Student: A tryptophan lies in a short helical stretch of this loop-rich site on human Mucin-6 (MUC6). What suits the surface around it?

The target is: GHCSLEGGSFVTTFDARPYRFHGTCTYILLQSPQLPEDGALMAVYDKSGVSHSETSLVAVVYLSRQDKIVISQDEVVTNNGEAKWLPYKTRNITVFRQTSTHLQMATSFGLELVVQLRPIFQAYVTVGPQFRGQTRGLCGNFNGDTTDDFTTSMGIAEGTASLFVDSWRAGNCPAALERETDPCS

The starting minibinder is: SEEEKIKEIREEVKKLIYESDKLLEEAKKAGDLQAVQMLFNAIMLLLEALKTGDPEKISEALLTLSEALIEVAEKRGDPEAVELLLEAQELLRKALKTGDPELIKEAIKLIKEAAELLG

Tutor: That is target W168, which binder F40 rests against. All structures and binding effects here are computed, not measured.

Student: Binder K28, in helix 1, touches target G171 and hydrogen-bonds to the backbone of R169, despite their like charges. Is K to E at position 28 expected to keep, gain or lose binding?

Tutor: Likely to keep it. The binder docks differently, with E28 pairing with target R20 near E54, so this says little about relieving the original repulsion. The start remains the parent, the design to beat.

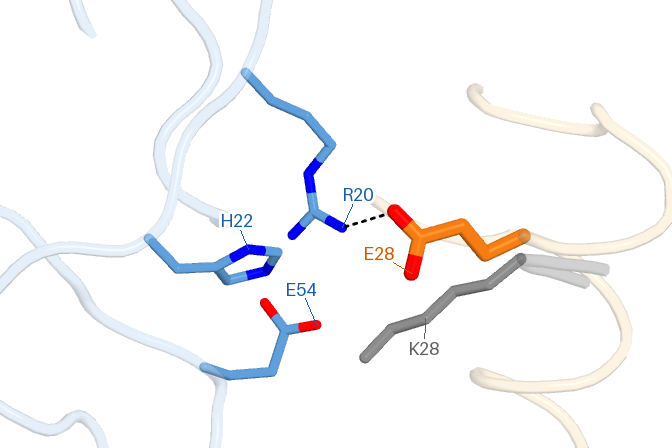
K to E at position 28, with the old side chain gray, the new one orange, and target R20, H22 and E54 blue. Throughout, dashed lines are the polar contacts of just the one model drawn; only those that persist from model to model count as bonds in the text.

Student: Binder Q37, in helix 2, touches target A40 and hydrogen-bonds to Q31 and the backbones of D38 and G39. Is binding impaired by Q to K at position 37?

Tutor: Yes, severely, in the prediction. No reliable docking emerges to explain why, and the parent stays.

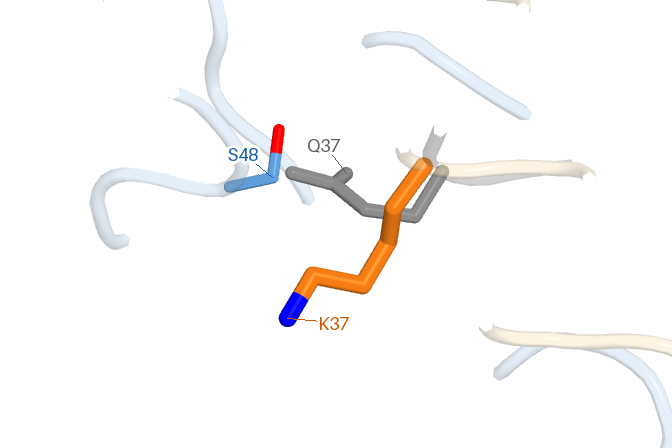
Q to K at position 37, with target S48.

Student: With Q to R at position 37, replacing that same glutamine, does the binder become less sticky?

Tutor: No, it is predicted to be far stickier, and becomes the parent. R37 makes a backbone hydrogen bond with target Q31, bonds to the backbones of target E37 and D38, and lies against A40, L63 and S64. Binder I17 and D21 also reach target M154, and binder Q34 meets L63. Since lysine fails, arginine's flat tip with its several donors probably matters beyond charge alone.

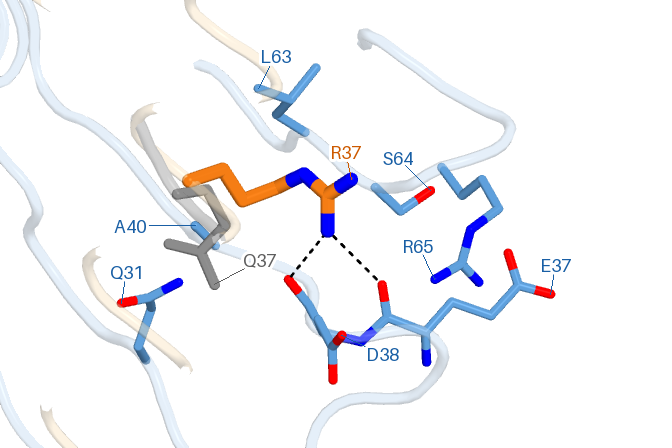
Q to R at position 37, with target Q31, E37, D38, A40, L63 and S64.

Student: Binder T64, in helix 3, only grazes target D38. Which way does affinity move with T to Q at position 64?

Tutor: Sharply downward, as modelled. The mutant has no trustworthy placement, leaving the cause unclear, and is set aside.

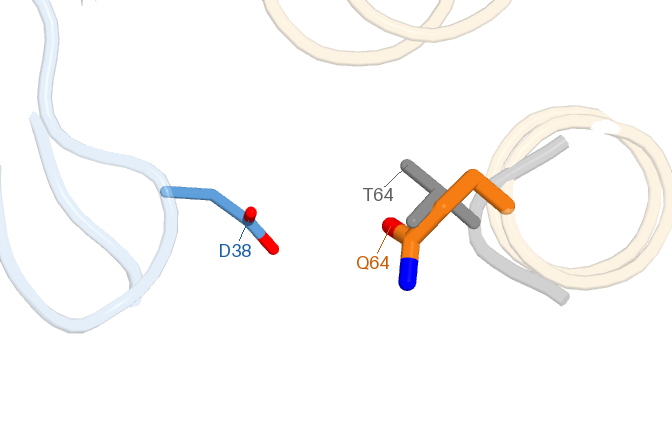
T to Q at position 64, with target D38.

Student: Binder V36, in helix 2, sits against target A170. Compared with the parent, does V to G at position 36 improve binding?

Tutor: No, predicted binding declines steeply, with no convincing complex. Glycine probably both removes the contact and loosens the helix.

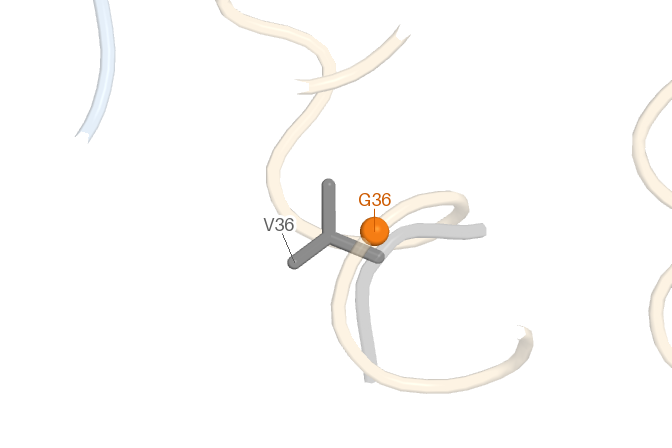
V to G at position 36, with no target residue near enough to draw.

Student: And should V to L at position 36, at that same A170 contact, keep, gain or lose binding?

Tutor: Likely to lose a great deal, again without a dependable docking. With both smaller and larger residues failing, the spot seems to need valine's compact shape. Valine stays.

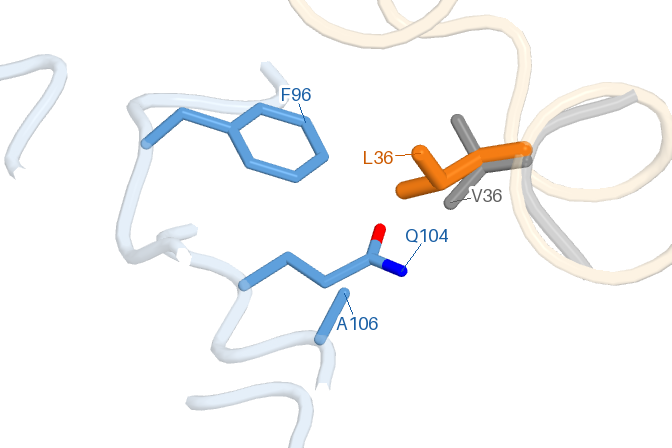
V to L at position 36, with target F96, Q104 and A106.

Student: Binder Q34, in helix 2, touches target L63 and hydrogen-bonds to the backbone of target S64. Does Q to F at position 34 impair binding?

Tutor: Yes, modelled binding is impaired, so glutamine stays. The ring still meets L63 but cannot make the hydrogen bond, a plausible cost. Binder R37 also loses its bond to target E37, and binder E48 its salt bridge to target R136.

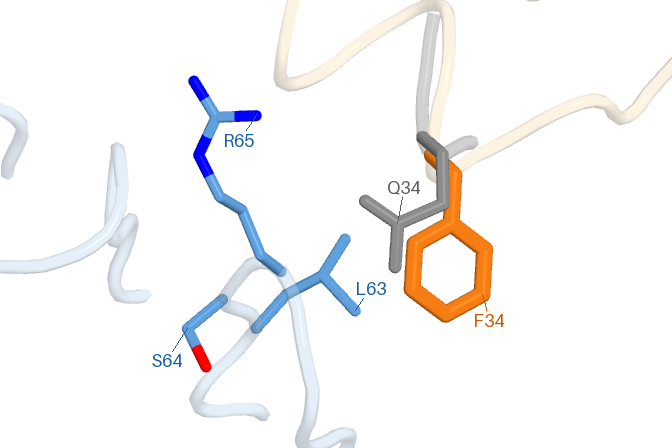
Q to F at position 34, with target L63, S64 and R65.

Student: Back at the threonine that brushes target D38, does T to K at position 64 make the binder less sticky?

Tutor: No, it is expected to be stickier, and this mutant becomes the parent. K64 lies against D38 and forms a salt bridge with it. Positive charge on a long side chain probably supplies what threonine and glutamine lack.

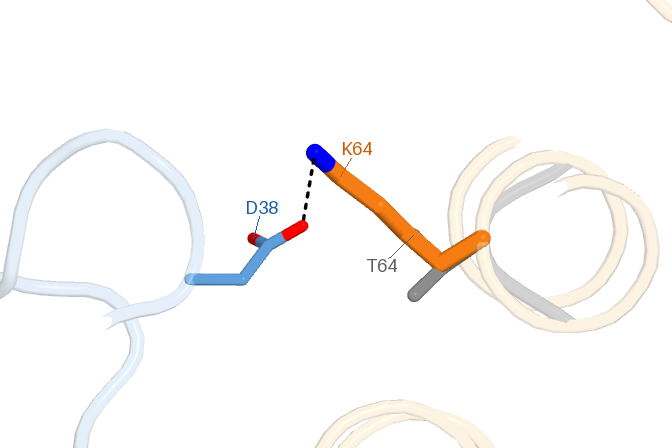
T to K at position 64, with target D38.

Student: Binder D21, in helix 1, leans on target M154. Where does affinity go with D to W at position 21?

Tutor: Downward, by prediction, so the parent stands. W21 touches target S153 and S167 as well as M154, but binder R37 loses contact with target A40. The bulky ring may nudge that arginine out of place.

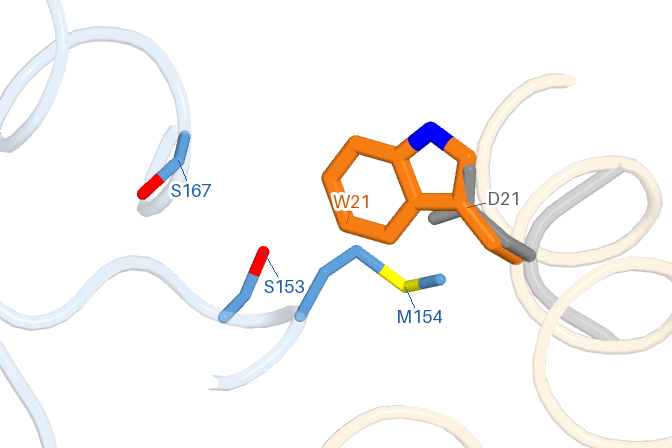
D to W at position 21, with target S153, M154 and S167.

Student: Suppose D to W at position 21, beside target M154, comes with Q to E at position 34, beside target L63 and S64. Is binding improved over the parent?

Tutor: No, computed binding declines greatly, and neither is kept. The M154 and L63 contacts persist, but the bond to S64 goes, and binder R37 loses target E37 and A40. A new salt bridge from binder E25 to target R169 does not compensate. Tryptophan alone costs less, so glutamate seems to add harm, perhaps because, like phenylalanine, it cannot donate a hydrogen bond.

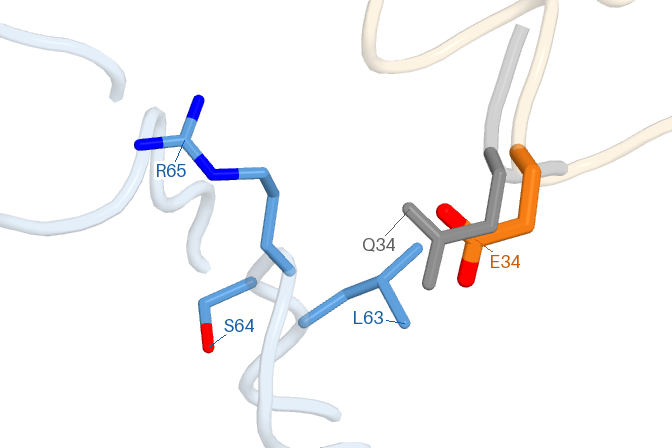
Q to E at position 34, with target L63, S64 and R65.

Student: Binder D21 touches target M154, while M44, in helix 2, touches target Q31, S32, P33 and R136. Would D to R at position 21 with M to W at position 44 keep, gain or lose binding?

Tutor: It is expected to gain slightly, and both mutations enter the parent. R21 retains M154 and hydrogen-bonds to target S153. W44 rests only on R136, which loses its salt bridge to binder E48. The new hydrogen bond may help, as may an aromatic ring against arginine, but neither mutation can be credited separately.

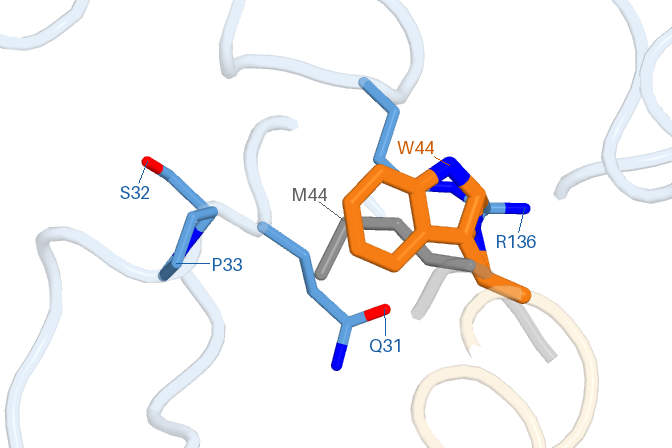
M to W at position 44, with target Q31, S32, P33 and R136.

Student: Binder K28 lies along target R169 to G171, and binder F40 contacts target I28, S153, W168, R169 and A170. Is binding impaired by K to T at position 28 with F to L at position 40?

Tutor: Yes, predicted binding suffers, and the parent is retained. T28 touches target A170 and C184 but lacks the bond to R169's backbone, while L40 reaches only I28 and W168. Leucine may underfill the ring's space, though either mutation could be responsible.

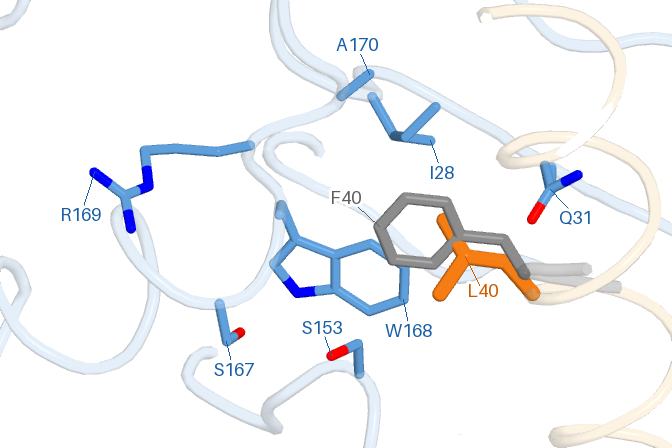
F to L at position 40, with target I28, S153, W168, R169 and A170.

Student: Binder E67, in helix 3, forms a salt bridge with target R65 but sits near the like-charged D38. Does E to D at position 67 reduce stickiness?

Tutor: No, it is modelled as about equally sticky, so glutamate stays. The shorter side chain makes no lasting target contact. Perhaps the lost attraction and lost repulsion cancel.

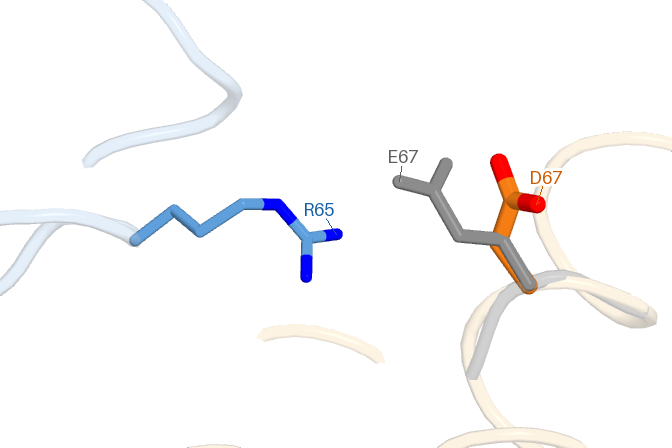
E to D at position 67, with target R65.

Student: Binder K29, in helix 1, skims target N172, and binder K64 pairs with target D38. Which way does affinity move with K to Q at position 29 and K to H at position 64?

Tutor: Predicted affinity stays roughly put, and the parent is unchanged. Q29 settles against N172, H64 hydrogen-bonds to D38, and binder I17 regains target M154. Together these may offset the missing salt bridge.

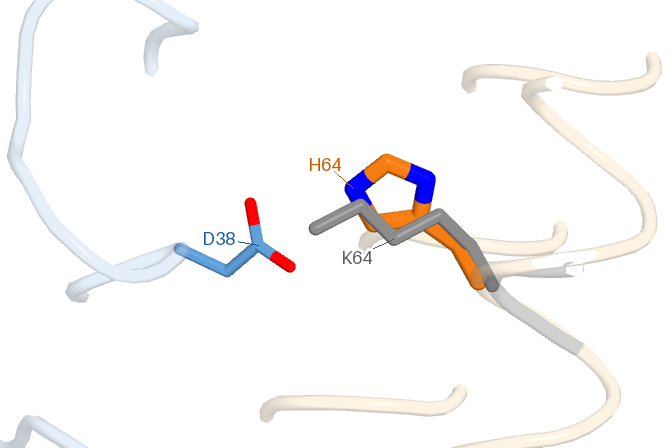
K to H at position 64, with target D38.

Student: Which design comes out best overall?

Tutor: The one combining Q to R at position 37, T to K at position 64, D to R at position 21 and M to W at position 44. It is predicted to bind far better than the start, with a confidently modelled interface.

Its sequence is: SEEEKIKEIREEVKKLIYESRKLLEEAKKAGDLQAVRMLFNAIWLLLEALKTGDPEKISEALLKLSEALIEVAEKRGDPEAVELLLEAQELLRKALKTGDPELIKEAIKLIKEAAELLG

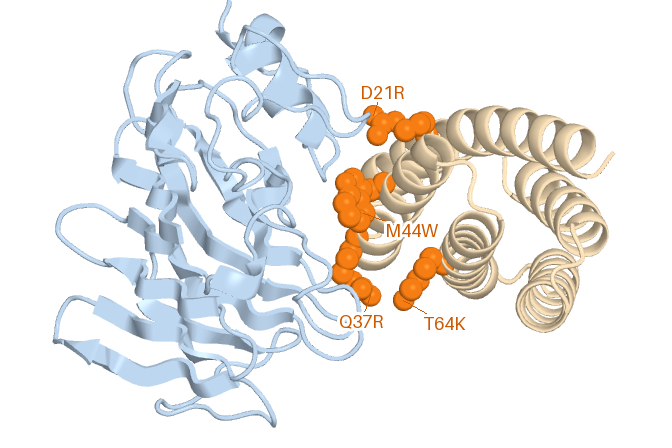
The whole final complex, with the target pale blue, the binder pale orange and side chains that differ from the start as orange spheres.

Student: So what does this target want from a binder?

Tutor: The predictions favor an interface centered on helix 2: arginine at 37 to bond with the target's acidic loop backbone, compact valine at 36 against target A170, and a hydrogen-bond donor, glutamine, at 34. From helix 3, they favor lysine at 64 facing target D38, though histidine may serve.

Evidence from paired mutations is less certain, but supports phenylalanine at 40 on target W168 with lysine at 28 and, slightly, arginine at 21 with tryptophan at 44. The salt bridge from binder position 67 appears dispensable.

The predictions discourage lysine at 37, glycine or leucine at 36, phenylalanine or glutamate at 34, glutamine at 64 and tryptophan at 21. Extra contacts seem a poor trade when they disturb binder R37.